Engineer: The target is the SSB domain of single-stranded DNA-binding protein from Helicobacter pylori: MFNKVIMVGRLTRNVELKYLPSGSAAATIGLATSRRFKKQDGTLGEEVCFIDARLFGRTAEIANQYLSKGSSVLIEGRLTYESWMDQTGKKNSRHTITADSLQFMD

The starting design is a 65-residue minibinder: GLTADEVFAAINRIFQKFFEESDNPEEQRLIRRMQRELNRRYLALERDGASEEELFEFFFEFMAQ

Folding the sequences together gives this model.
Amino acid sequence: MFNKVIMVGRLTRNVELKYLPSGSAAATIGLATSRRFKKQDGTLGEEVCFIDARLFGRTAEIANQYLSKGSSVLIEGRLTYESWMDQTGKKNSRHTITADSLQFMD
Amino acid sequence: GLTADEVFAAINRIFQKFFEESDNPEEQRLIRRMQRELNRRYLALERDGASEEELFEFFFEFMAQ
């Protein structure tokens, strides 16, 4: 079984930091990455991918201290499926990256 | 923040971690192939005098493919 993610991307917004009841930090960062490619007609295309990442503990606090919208990061972790009921009773789901490590590139 | 050389070292450490955590030879071969391609392209860019900005753009493009 193999579920590994490595991504170089930029923050789409400022870090969302909170503290859990245990006192541990938890943060969410929005990430964007893009690639450029040559279309079949010879023109250049761009594909953008957006994904949120979850950070915990020291990594969350460091991210909150040093990162802001537009910051570049190298992140490593695993892909995680999240599901929940919203306030209207509607089921929602998404994939996020659960981070094991984060490095600043700027 | 990290220099381009420090980012390069970090990516290599992550590929090594993925290799060591894998128990599947086909996965291991894929990881080594990706690592060798990263190393080959990065070193060529450095030899040709690429700027920090050009090296960072290489990392963005390589990881997005």
């Amino acid at each position: 079984m193999f579920n590994k993610v490595i991504m170089v991307g930029r923050l789409t917004r400022n870090v969302e930091l909170k503290y859990l009841p245990s006192g541990s930090a938890a943060a969410t960062i929005g990430l964007a990455t893009s690639r450029r490619f040559k279309k079949q007609d010879g023109t250049l295309g761009e594909e953008v991918c957006f994904i949120d990442a979850r950070l915990f503990g020291r990594t969350a606090e460091i991210a909150n201290q040093y990162l802001s919208k537009g910051s570049s990061v190298l992140i490593e972790g695993r892909l995680t499926y999240e599901s929940w009921m919203d306030q209207t009773g509607k089921k929602n789901s998404r994939h996020t990256i659960t981070a094991d490590s984060l490095q600043f590139m700027d | 923040g990290l220099t381009a050389d420090e980012v390069f070292a970090a990516i290599n450490r992550i590929f090594q971690k993925f290799f060591e955590e894998s128990d599947n030879p086909e996965e291991q071969r894929l990881i080594r192939r990706m690592q060798r391609e990263l190393n080959r392209r990065y070193l060529a860019l450095e030899r040709d005098g690429a700027s920090e900005e050009e090296l960072f753009e290489f990392f963005f493009e390589f990881m997005a493919q």

How does it sit on the target?

Analyst: It has three helices, but no reliable placement on the target. Every structure and binding outcome here comes from computation, and none from measurement.

Engineer: What does A64Q, in the binder's third helix, do?

Analyst: The mutant is a poorer predicted binder, so the starting design remains our baseline, the best design so far. Glutamine is longer and more polar than alanine, but neither version settles into a trustworthy pose, so contacts cannot explain the difference.

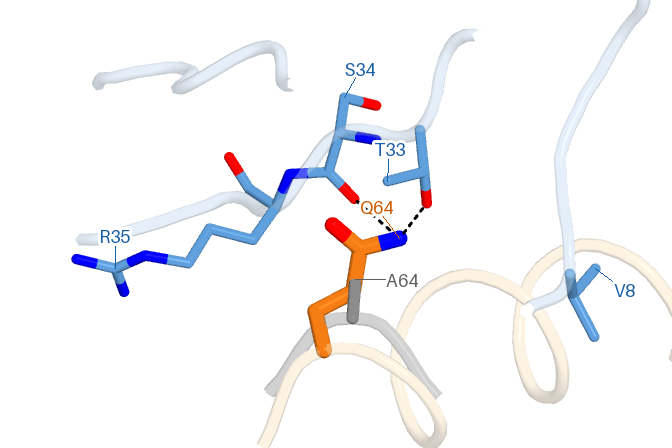
A64Q is shown with the old side chain in gray, the new one in orange, and target Val8, Thr33, Ser34 and Arg35 in blue. Only one of the repeated predictions is pictured each time, with dashes for its possible hydrogen bonds; a bond that most other predictions lack is treated as absent in the text.

Engineer: And E27I, in the second helix?

Analyst: It is computed to be slightly favorable and becomes the baseline. The binder now has a defined pose, with Ile27 against target Phe2. A hydrocarbon side chain plausibly suits that aromatic ring better than charged glutamate does.

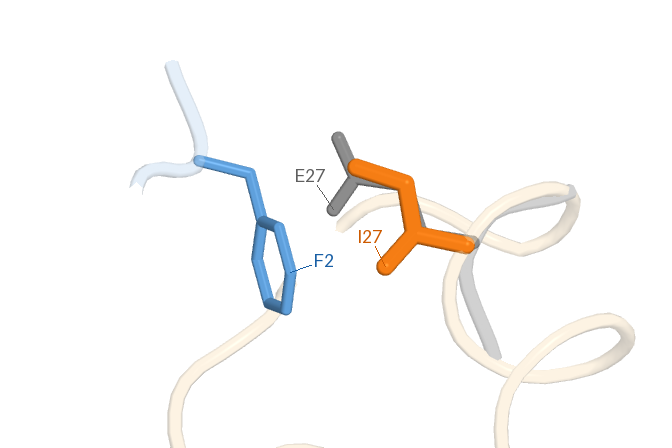
E27I is shown beside target Phe2.

Engineer: What about L2N in the N-terminal loop, with F18T in the first helix?

Analyst: This mutant is a better predicted binder, and both mutations carry forward. Binder Leu2 touches target Gln103 and makes a backbone hydrogen bond with Phe104, whereas Asn2 rests against Phe104. Binder Phe18 covers target Lys4, Val5, Ile6 and Glu76, while the smaller Thr18 meets Phe2 and Lys4.

Elsewhere, binder Ala10 reaches target Gln103 and binder Phe15 reaches target Ile6, though binder Glu61 loses its salt bridge to target Arg36. The interface seems to resettle, and neither mutation can take sole credit.

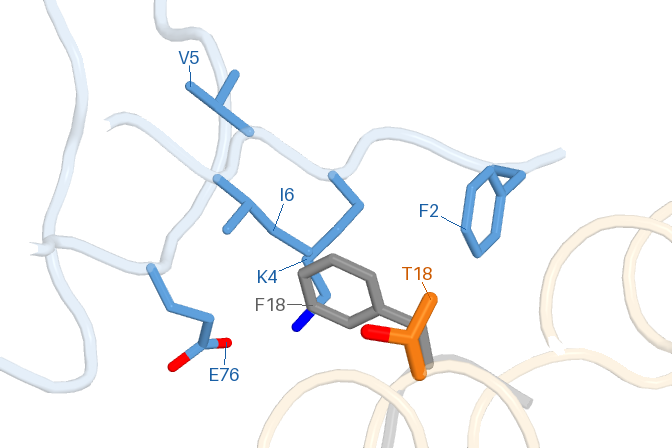
F18T is shown with target Phe2, Lys4, Val5, Ile6 and Glu76.

Engineer: How does G1K at the N-terminus fare with I14R in the first helix?

Analyst: The pair is computed to be strongly unfavorable and is dropped. In the baseline, Gly1 only grazes target Phe104, but Ile14 lies against target Ile6, Leu74 and Glu76. The mutant has no dependable pose. A charge in that largely hydrophobic patch is a likely cause, although the two mutations are not separated here.

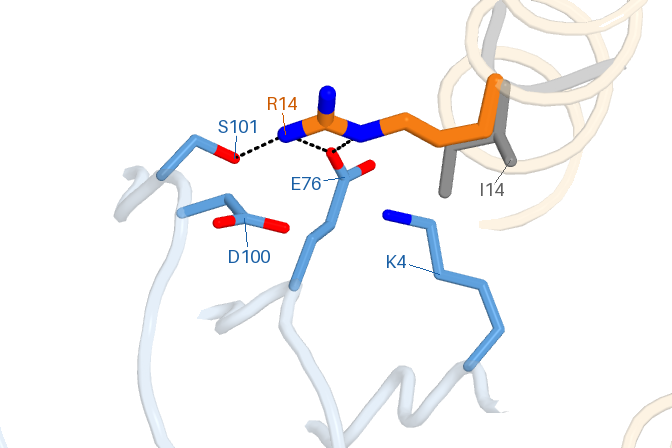
I14R is shown near target Lys4, Glu76, Asp100 and Ser101, with the old binder laid onto the new pose.

Engineer: Take V7I and K17R, both in the first helix.

Analyst: Predicted binding is about the same, so the baseline stays. Binder Ile7 meets target Met105 just as valine does. Binder Lys17 forms salt bridges with target Glu76 and Asp100; arginine keeps the one to Glu76 and remains near the like charge of target Lys4. Binder Phe60 also picks up target Gly9, with no evident net benefit.

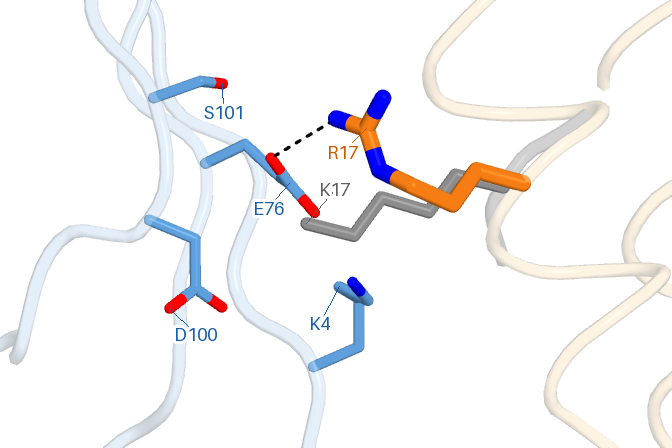
K17R is shown with target Lys4, Glu76, Asp100 and Ser101.

Engineer: What if K17R comes with L30E, in the second helix?

Analyst: That combination is computed to be favorable, and both enter the baseline. Arg17 again keeps the bridge to target Glu76 and gives up Asp100, and binder Phe60 again gains target Gly9. Binder position 30 makes no lasting target contact as either leucine or glutamate. Glu30 may act through the binder's own helices or overall charge, but the contacts do not explain the gain.

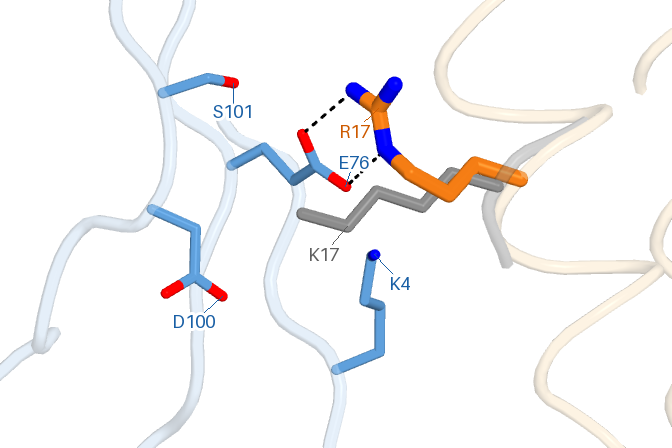
K17R is drawn among target Lys4, Glu76, Asp100 and Ser101.

Engineer: What happens with I14K alone?

Analyst: It gives a far poorer predicted binder, so Ile14 stays. Its packing against target Ile6, Leu74 and Glu76 gives way to an uncertain pose. Both mutants with a positive charge here fare badly, which suggests that nearby Glu76 cannot compensate for lost hydrophobic packing.

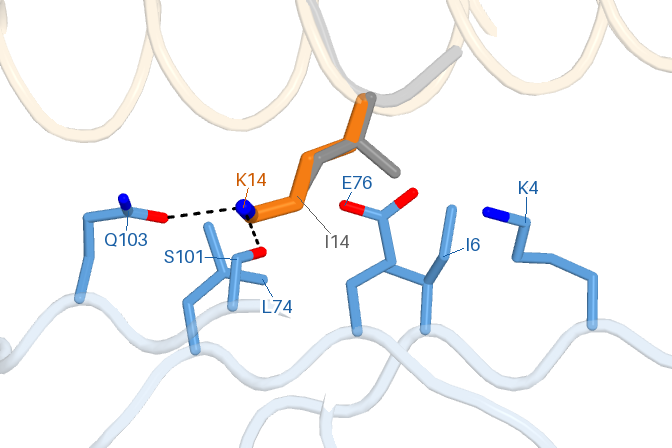
I14K is shown with target Lys4, Ile6, Leu74, Glu76, Ser101 and Gln103.

Engineer: And S22I, in the loop after the first helix?

Analyst: It is computed to be unfavorable and is not kept. Serine and isoleucine both touch target Phe2, but in the mutant, binder Ile27 loses that ring and binder Phe15 loses target Ile6. The branched side chain may crowd out existing packing.

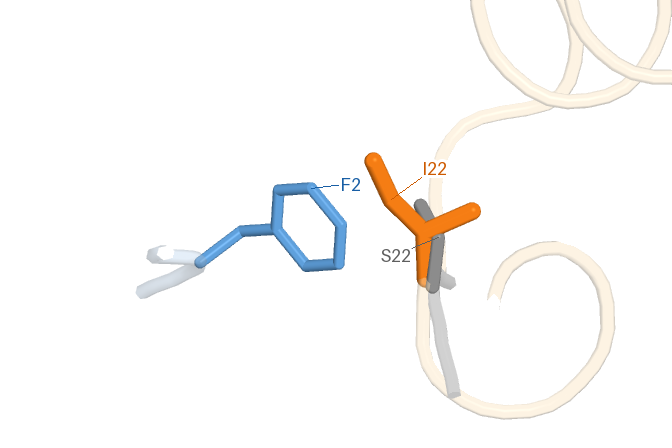
S22I is shown next to target Phe2.

Engineer: In the third helix, what do F59A and F60S do together?

Analyst: They make a much poorer predicted binder, and the baseline holds. Binder Phe59 leans on target Met105, while Phe60 spans target Val8, Gly9, Arg10, Ser72 and Met105. Without the rings, no convincing pose remains. Alanine and serine are probably too small to cover this strand surface, though the share of each is unknown.

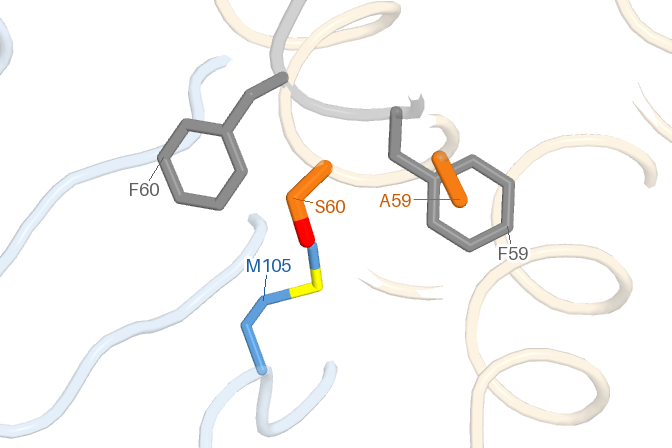
F59A and F60S are shown with target Met105, with the old binder laid onto the new pose.

Engineer: How about N2S, plus M63V in the third helix?

Analyst: Together they are computed to be roughly neutral, and neither is retained. Like Asn2 in the current baseline, Ser2 hydrogen-bonds to target Gln103 and the backbone of Phe104, and it adds a backbone bond with Asp106. Binder Val63 keeps methionine's contacts with target Ile6 and Val8 and adds Met7. Losses may offset this: binder Ile11, Phe56 and Phe60 let go of target Leu74, Met105 and Gly9, respectively.

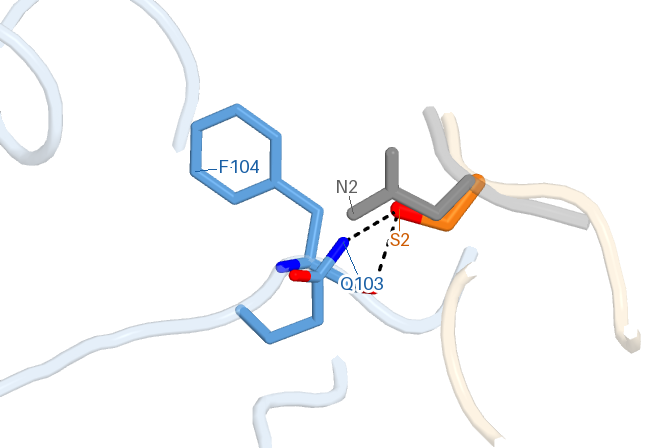
N2S is shown with target Gln103 and Phe104.

Engineer: And N2M, with I11W in the first helix?

Analyst: This mutant is a far poorer predicted binder and is set aside. The baseline has Asn2 hydrogen-bonded to target Gln103 and Phe104, and Ile11 against target Leu74; the mutant cannot be placed reliably. Methionine lacks asparagine's polar amide, and tryptophan may be too large beside Leu74. Either or both could be responsible.

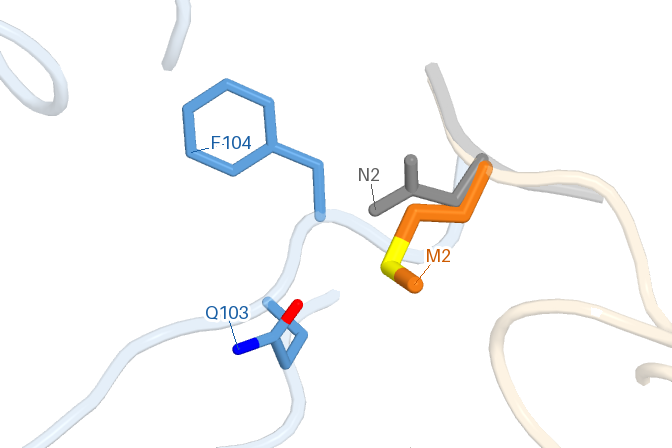
N2M is shown with target Gln103 and Phe104.

Engineer: What does T18W do?

Analyst: It leaves predicted binding essentially unchanged, so Thr18 stays. Tryptophan keeps target Phe2 and Lys4, extends over Val5, Ile6 and Glu76, and hydrogen-bonds to Glu76. Neighbors shift too: binder Ile11 gains target Ile6, but binder Phe15 loses it and binder Ile14 loses target Leu74. The large ring seems to fit by trading one set of contacts for another.

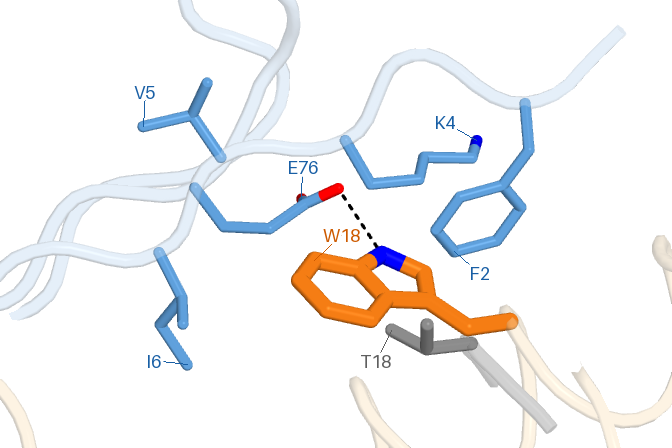
T18W is shown with target Phe2, Lys4, Val5, Ile6 and Glu76.

Engineer: What about V7I by itself?

Analyst: It is computed to be favorable and joins the baseline. Isoleucine sits on target Met105 as valine does, and its extra carbon may fill the space more snugly. Binder Asn2 gains a backbone-to-backbone hydrogen bond with target Phe104, while binder Phe60 leaves Met105. Since V7I with K17R is neutral on the earlier baseline containing Leu30, the benefit appears to depend on context.

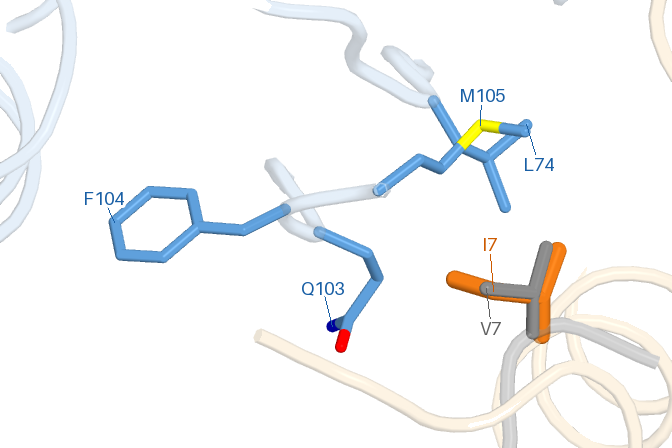
V7I is shown with target Leu74, Gln103, Phe104 and Met105.

Engineer: How does F60L compare?

Analyst: It is about as good a predicted binder as the baseline, which keeps Phe60. Leucine still covers target Val8, Gly9 and Arg10, but not Ser72. Binder Glu57 gains a salt bridge to target Arg10 and binder Phe59 reaches Val8, while binder Ala64 loses target Arg35. A sizable hydrophobic side chain seems sufficient here, even without a ring.

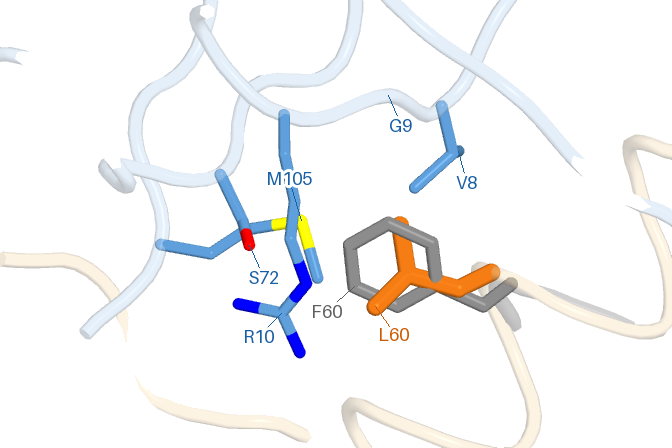
F60L is shown with target Val8, Gly9, Arg10, Ser72 and Met105.

Engineer: And M63W?

Analyst: That mutation is computed to be highly unfavorable, so Met63 stays. Tryptophan still touches target Ile6 and Val8, and the backbone of binder Ala64 gains a hydrogen bond to target Arg35. However, binder Phe15 loses target Ile6, and binder Phe60 loses target Gly9 and Arg10. The rigid indole may wedge apart surfaces that flexible methionine lets close.

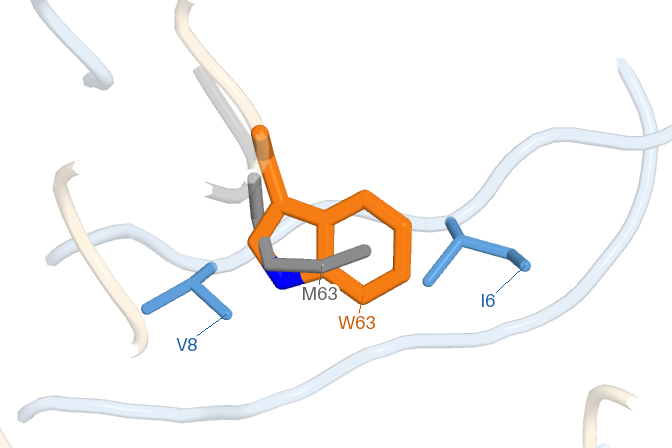
M63W is shown with target Ile6 and Val8.

Engineer: Which design is best overall?

Analyst: The one carrying L2N, V7I, K17R, F18T, E27I and L30E: GNTADEIFAAINRIFQRTFEESDNPEIQREIRRMQRELNRRYLALERDGASEEELFEFFFEFMAQ

It is a far better predicted binder than the start, with moderate confidence in its modelled interface.

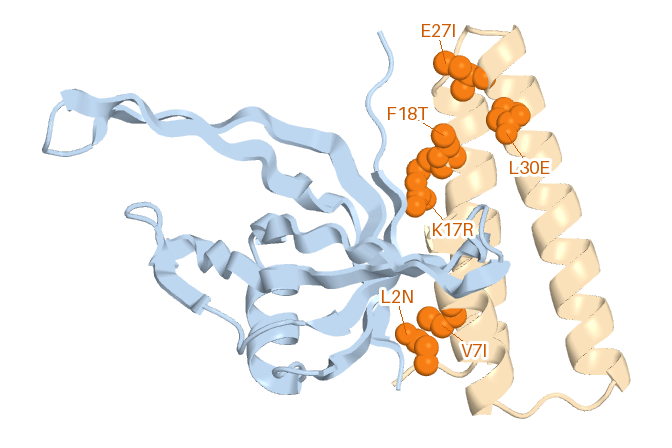
The final complex is shown with the target in pale blue, the binder in pale orange, and side chains that differ from the start as orange spheres.

Engineer: So what does this target want from a binder?

Analyst: The predictions favor hydrophobic coverage of its strands. From the binder's first helix, Ile7 meets target Met105, while Ile11, Ile14 and Phe15 cover target Leu74 and Ile6. From the third, Phe56 and Phe59 meet target Met105, phenylalanine or leucine at 60 covers target Val8 through Arg10, and Met63 fits over target Ile6 and Val8. Binder Ile27 adds a nonpolar partner for target Phe2.

Around that core, they favor a small hydrogen-bonding residue at binder position 2 for target Gln103 and Phe104, and they accommodate a positive residue at 17 opposite target Glu76. Binder position 18 accepts threonine or tryptophan. They disfavor positive charge at 14, isoleucine at 22, tryptophan at 63, shrinking 59 and 60 together, and pairing Met2 with Trp11. Added bulk seems to help only where the neighboring packing largely survives.